Student: The target is a TfoX/Sxy family protein from Nitrososphaerota. Where does the nanobody sit on it?

Target sequence: MKFQKANAEMVSFFDAIAPAAGAGIEKRKMFGYPCRFVNGNLFMGLYNNNMILRLPENDRADFVKLGGKPFEPMPGRIMKEYVLVPKEMIRSRGLKAWIGRSLSYASALPPKQKKAKKKK

Starting nanobody: EVQLVESGGGLVQTGGSLRLSCTASGSLSRFFIAGWYRQVPGTQYELVAGISSGGSTNYEDSVKGRFTISRDNAKNTLYLQMNSLKPEDTGMYYCAGWGSRKLKLSWGQGTQVTVSS

A model of the two together, with the target as the first chain:
């Protein structure tokens, strides 16, 4: 898989559609990619020029039936809780509803402590 | 959890070279991206260079042509060769990896690079 920066248009789109910071929701960048965490749990982000979402098993199965894909950042390494939203689906109807489901799922997970004590 | 340990920082004169190393306590191949960040005094953390599991690289514009990132999966080690160093390259350099299992960013403790005039 090639490593490339997300283009400015995709970053702007992500920032417009992603939930705002606040109420336990936190913006982070991971190798330059915008991501969103809730209570220390990642639930959405960009990788290359694609969006990833964290979803429970039933929602992942439904998402894949609608043309979504398992997130496989390395050959043979599927990230079980995540789906890759291909570019052709980014402007699809209902994407915001899937983001909402992702946020709800991650909000129900046990909170994770950040390593903020050593943040530099 | 994978621990990352940097080494190779130090004091060097302008125009000099340093090679930073980052050894992973587990398998470096568990990261789909690994790379180097730096914090220059008075600035935010900045991505210096990244390398994917497939070997694709990306560099911050001010270091292109001077710095080279590489990885040796057999030694679980990430490298940053820094040539033609400038005083503005002074800072704390951190190894980082984005893990495939938890999508969690792992950070090292940092190694100081100081470039004197």
């Amino acid at each position: 898989m090639k490593f490339q920066k997300a283009n400015a248009e995709m970053v702007s789109f992500f920032d417009a559609i992603a939930p705002a910071a606040g109420a336990g929701i936190e913006k982070r960048k991971m190798f330059g990619y915008p991501c969103r965490f809730v209570n220390g749990n990642l639930f959405m982000g960009l990788y290359n020029n694609n969006m990833i979402l964290r979803l429970p098993e039933n929602d992942r199965a439904d998402f894949v039936k609608l043309g979504g894909k398992p997130f496989e950042p390395m050959p043979g390494r599927i990230m079980k809780e995540y789906v890759l939203v291909p570019k052709e689906m980014i402007r699809s109807r209902g994407l915001k509803a899937w983001i909402g489901r992702s946020l709800s799922y991650a909000s129900a997970l046990p909170p994770k402590q950040k390593k903020a004590k050593k943040k530099k | 959890e994978v621990q990352l340990v940097e080494s190779g920082g130090g004091l060097v004169q302008t125009g000099g070279s340093l090679r930073l190393s980052c050894t992973a306590s587990g398998s470096l191949s568990r990261f789909f991206i690994a790379g180097w960040y730096r914090q220059v005094p008075g600035t935010q953390y900045e991505l210096v260079a990244g390398i994917s599991s497939g070997g694709s690289t990306n560099y911050e514009d001010s270091v292109k042509g001077r710095f080279t990132i590489s990885r040796d999966n057999a030694k679980n080690t990430l490298y940053l060769q820094m040539n033609s160093l400038k005083p503005e390259d002074t800072g704390m350099y951190y190894c980082a990896g984005w893990g495939s299992r938890k999508l969690k960013l792992s950070w090292g403790q940092g190694t100081q690079v100081t470039v004197s005039s």

Tutor: On strands and neighbouring loops rich in aromatic residues and methionines, with lysines and arginines nearby. All structures and outcomes here are model predictions, and none comes from an experiment. Numbering runs sequentially along each chain, without an antibody scheme. The template is the best design so far.

Student: How does the first candidate fare, with G35A in CDR1 and S53L in CDR2?

Tutor: It is predicted to bind far worse. Gly35 grazes the target's Phe31, and Ser53 rests against its Met74. The candidate has no reliable placement, so crowding is only a guess, and neither substitution can be singled out.

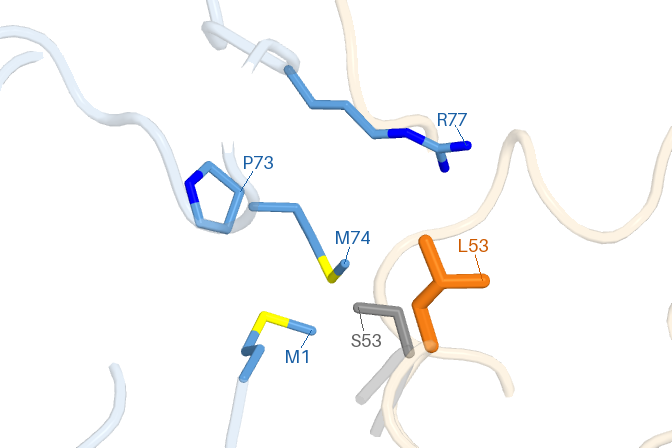
S53L near target Pro73 and Met74, with the old side chain gray, the new one orange and target residues blue. In every panel, a dashed line is a polar contact in that particular model; a bond that most other predictions lack is treated as absent in the text.

Student: What about S52N in CDR2?

Tutor: It outperforms the start in silico and becomes the template. Serine only brushes target Phe3. The longer asparagine lies against that ring and hydrogen-bonds to the target's Met1 backbone, while binder Ser56 gains a hydrogen bond to the Phe3 backbone. These probably secure the target's N-terminus.

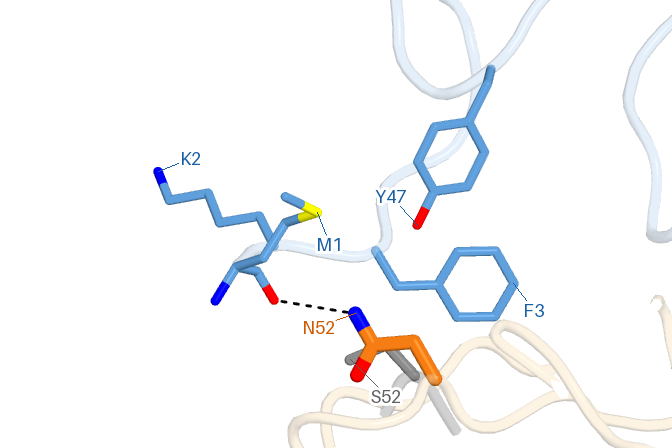
S52N beside target Met1, Lys2 and Phe3.

Student: And N52F at the same position?

Tutor: The modelled interface deteriorates sharply, leaving no trustworthy pose. Phenylalanine cannot make asparagine's hydrogen bond to target Met1, and may be too bulky beside Phe3.

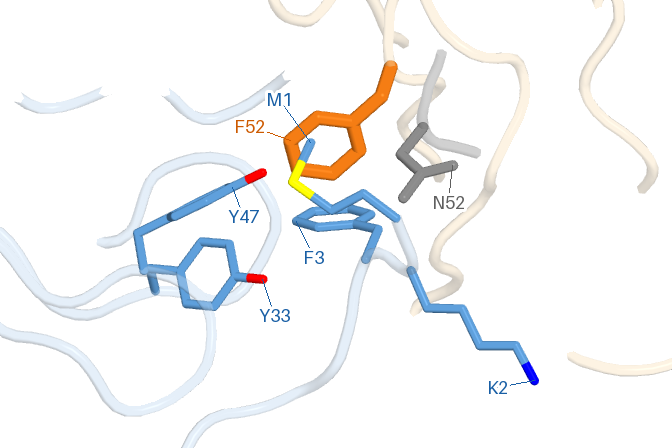
N52F with target Met1, Phe3 and Tyr47.

Student: What does N52R do?

Tutor: It underperforms badly in silico and cannot be placed with confidence. Arginine can donate hydrogen bonds, so that ability alone seems insufficient. The spot by target Met1 and Phe3 apparently suits a compact polar group.

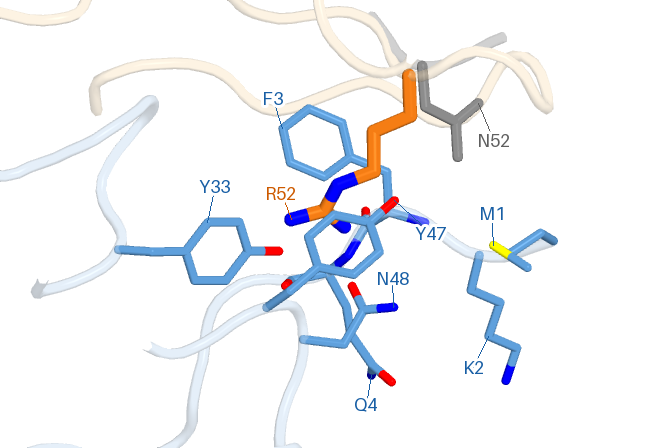
N52R laid onto the earlier design's pose, near target Met1, Phe3 and Tyr47.

Student: How about F32Y in CDR1?

Tutor: Predicted binding is far worse. Phe32 nestles against target Tyr47, Pro73 and Met74. An added hydroxyl might lack room or a partner there, though no dependable pose is available to show it.

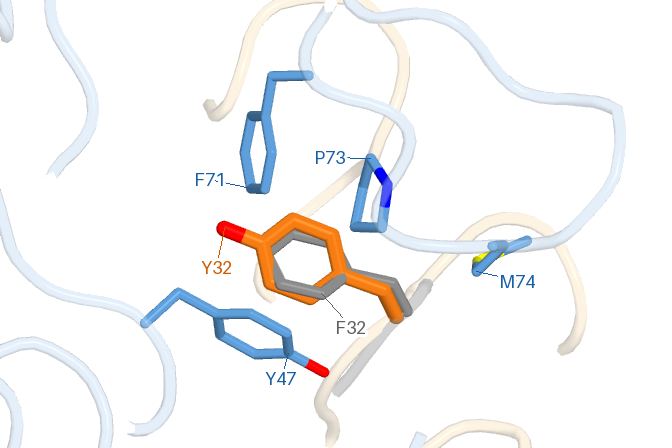
F32Y among target Tyr47, Phe71, Pro73 and Met74.

Student: And next door, I33F?

Tutor: This candidate also underperforms heavily in silico, with its placement uncertain. Ile33 fits among three target rings, Phe3, Phe31 and Tyr47, where a fourth ring is plausibly too large.

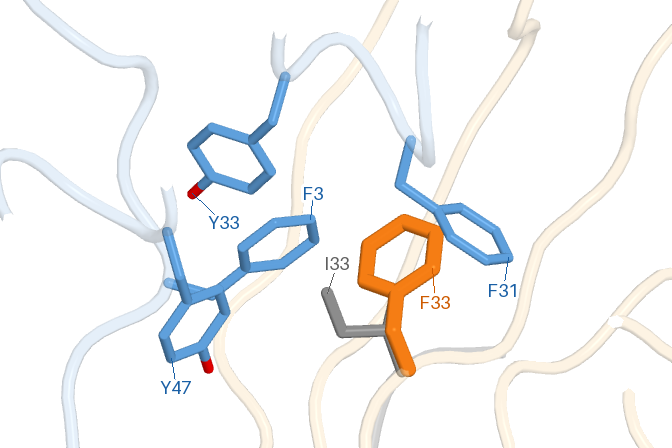
I33F laid onto the earlier design's pose, among target Phe3, Phe31 and Tyr47.

Student: What happens with W98F in CDR3?

Tutor: It is predicted to bind worse. Tryptophan covers target Met30, Phe31 and Cys35. Phenylalanine keeps the first two but misses Cys35, and binder Ile33 loses touch with target Tyr47. The smaller ring seems to underfill this hydrophobic patch.

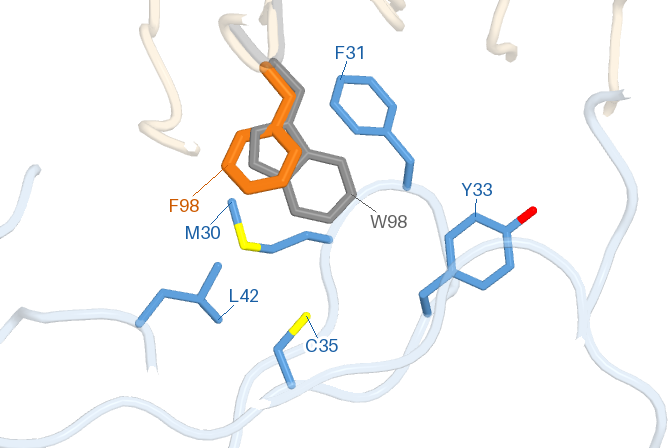
W98F with target Met30, Phe31 and Cys35.

Student: And N58Y in CDR2?

Tutor: It performs about the same in silico, so the template stays. Both residues lie against target Phe3 and Lys5. Tyrosine adds a hydrogen bond to Lys5, but the backbone of binder Tyr59 loses its own to that residue, perhaps an even trade.

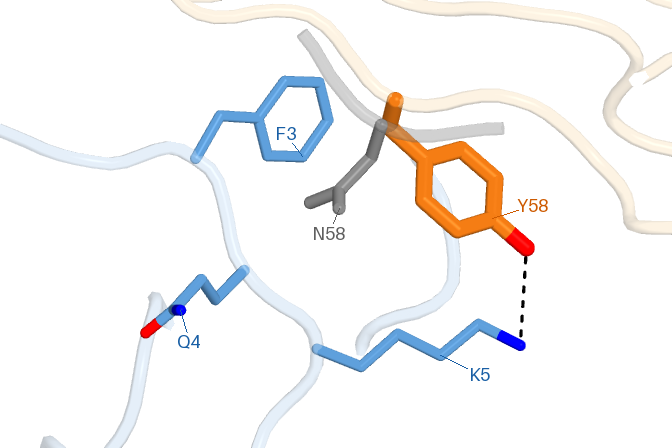
N58Y beside target Phe3, Gln4 and Lys5.

Student: What of A96L, at the base of CDR3?

Tutor: The modelled interface deteriorates greatly. Ala96 lightly touches target Phe31, and the leucine version finds no convincing pose. Its branched side chain may take space that the ring needs.

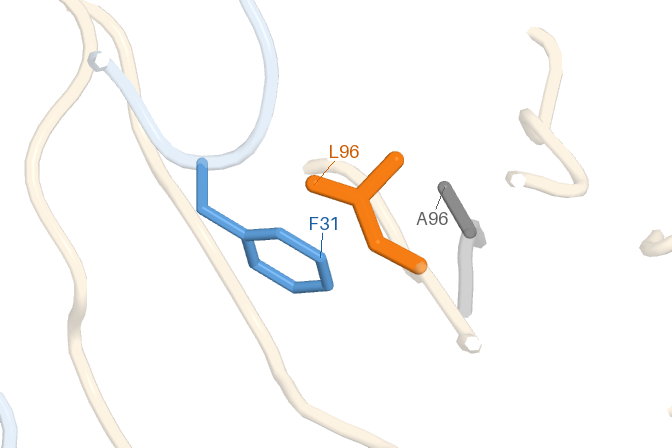
A96L next to target Phe31.

Student: Suppose I33F is combined with L103M in CDR3?

Tutor: The pair is predicted to bind far worse, with no credible placement. In the template, Ile33 meets the target's aromatic cluster, and Leu103 meets its Leu42, Phe71, Met79 and Tyr82. I33F alone causes a large drop, so this says little about methionine.

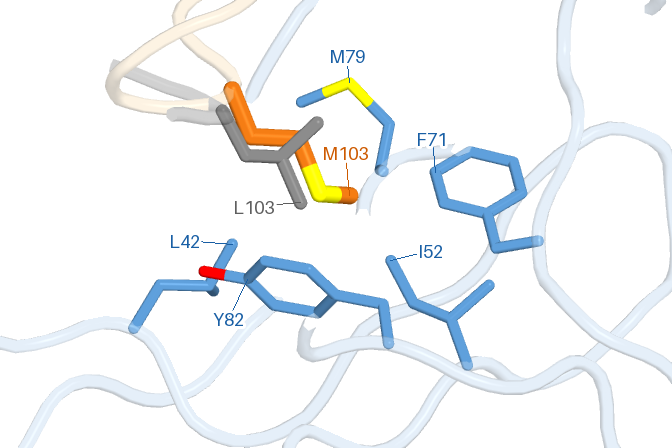
L103M among target Leu42, Phe71, Met79 and Tyr82.

Student: How does S100N in CDR3 do?

Tutor: The modelled interface improves, and this becomes the template. Serine touches and hydrogen-bonds to target Arg77, whereas asparagine only skims Arg77 and Met79. Binder Phe32 gains contact with Met79, but binder Lys102 comes near the like-charged target Lys112. These contacts do not clearly explain the gain.

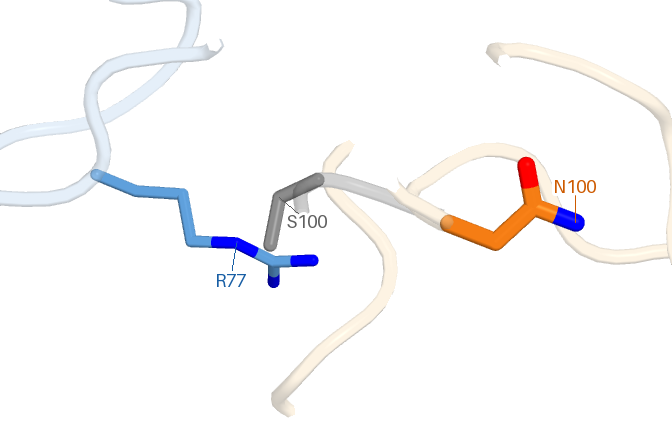
S100N near target Arg77, with the old binder laid onto the new pose.

Student: What about I33L in CDR1 with K104D in CDR3?

Tutor: That candidate is predicted to bind far better, and both substitutions carry forward. Leucine, the same size as isoleucine, keeps the contacts with target Phe3, Phe31 and Tyr47. Lys104 hardly reaches target Met30 and Lys112, while Asp104 forms a salt bridge with Lys112. Binder Phe32 loses its contact with target Met79. Swapping a like charge for an opposite one is a plausible explanation, but neither substitution is tested alone.

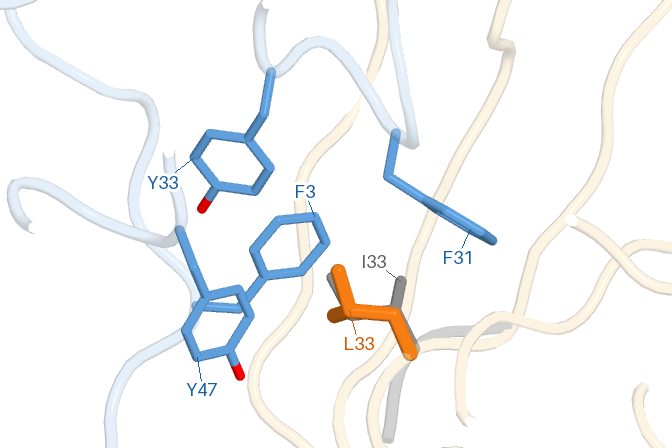
I33L among target Phe3, Phe31, Tyr33 and Tyr47.

Student: And L105E, also in CDR3?

Tutor: It underperforms the template in silico. Leucine contacts target Met30 and Phe31, while glutamate retains only Met30. Binder Phe32 and Leu103 pick up target Met79 and Leu42 respectively, but that apparently cannot offset putting a charge on a greasy patch.

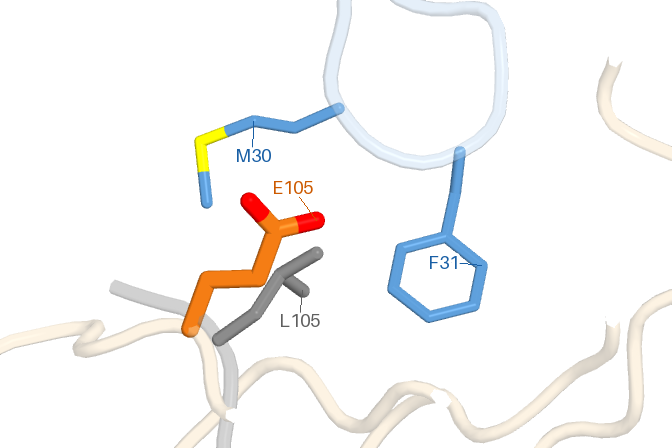
L105E beside target Met30 and Phe31.

Student: What if N100M accompanies L105E?

Tutor: Predicted binding is worse than the template's. Asn100 just grazes target Met79, whereas methionine spreads over Pro73, Met74, Arg77 and Met79. Yet Glu105 again gives up target Phe31. The binder also loses hydrogen bonds from Arg30 to target Arg77 and from Asn58 to target Phe3, plus Phe32's contact with target Phe71. Methionine's own effect remains unknown.

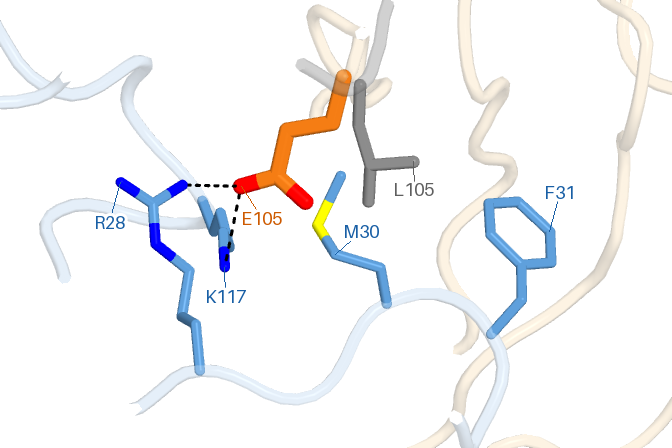
L105E with target Arg28, Met30, Phe31 and Lys117.

Student: How does L103W fare?

Tutor: The modelled interface deteriorates severely. Leucine sits against target Phe71, Met79 and Tyr82. Tryptophan keeps Tyr82 but trades the others for Leu42, Ile52 and Arg54. The backbones of binder Gly99 and Lys102 lose their hydrogen bonds to target Arg77 and Tyr82, suggesting that the big ring displaces CDR3. A new salt bridge from binder Asp61 to target Lys5 does not appear to compensate.

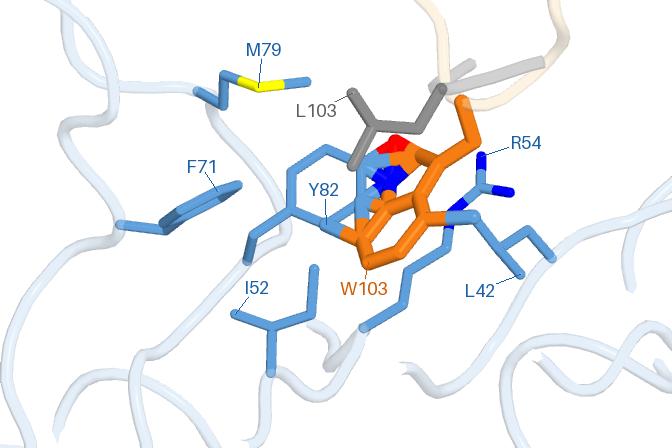
L103W among target Leu42, Ile52, Arg54, Phe71, Met79 and Tyr82.

Student: And G50I with N58Y, both in CDR2?

Tutor: Predicted binding is essentially unchanged, so neither is kept. Gly50 scarcely meets target Phe3, while isoleucine contacts Phe3 and Phe31, and binder Ala96 also settles against Phe31. However, Tyr58 exchanges a hydrogen bond to the Phe3 backbone for one to target Lys5, and binder Asn52 loses its Phe3 contact. Gains and losses may cancel.

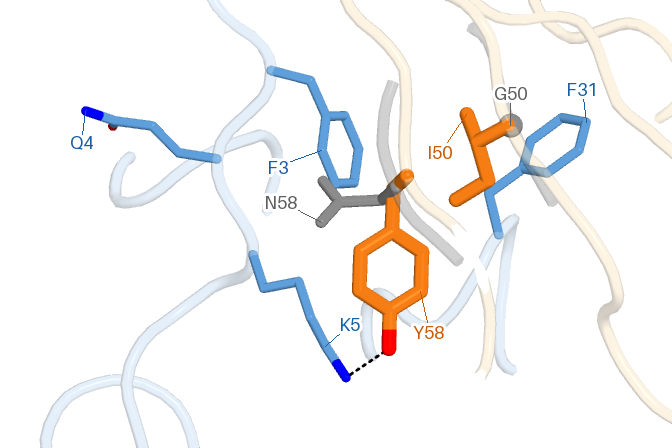
N58Y and G50I with target Phe3, Lys5 and Phe31.

Student: Which design is best overall?

Tutor: The one carrying I33L, S52N, S100N and K104D. It is predicted to bind far better than the start, with a confidently modelled interface.

Final sequence: EVQLVESGGGLVQTGGSLRLSCTASGSLSRFFLAGWYRQVPGTQYELVAGINSGGSTNYEDSVKGRFTISRDNAKNTLYLQMNSLKPEDTGMYYCAGWGNRKLDLSWGQGTQVTVSS

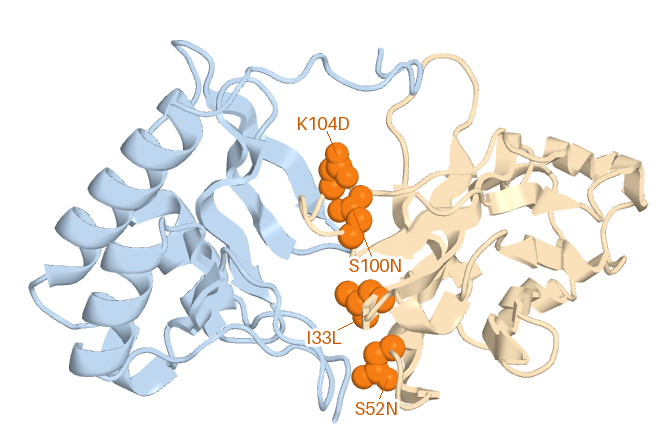
The whole final complex, with the target pale blue, the binder pale orange and side chains that differ from the start as orange spheres.

Student: So what does this target want from a binder?

Tutor: The predictions favor closely sized hydrophobic side chains: Phe32 against target Tyr47, Pro73 and Met74, an aliphatic residue at 33 among the target's rings, Trp98 and Leu105 over its Met30 and Phe31, and Leu103 by its Phe71, Met79 and Tyr82.

Around that core, they favor a compact Asn52 bonding to the target's N-terminal backbone, Asn100 for unclear reasons, and probably an acid at 104 facing target Lys112. They disfavor extra bulk at binder positions 33, 52, 96 and 103, a hydroxyl on Phe32, a smaller ring at 98 and glutamate at 105.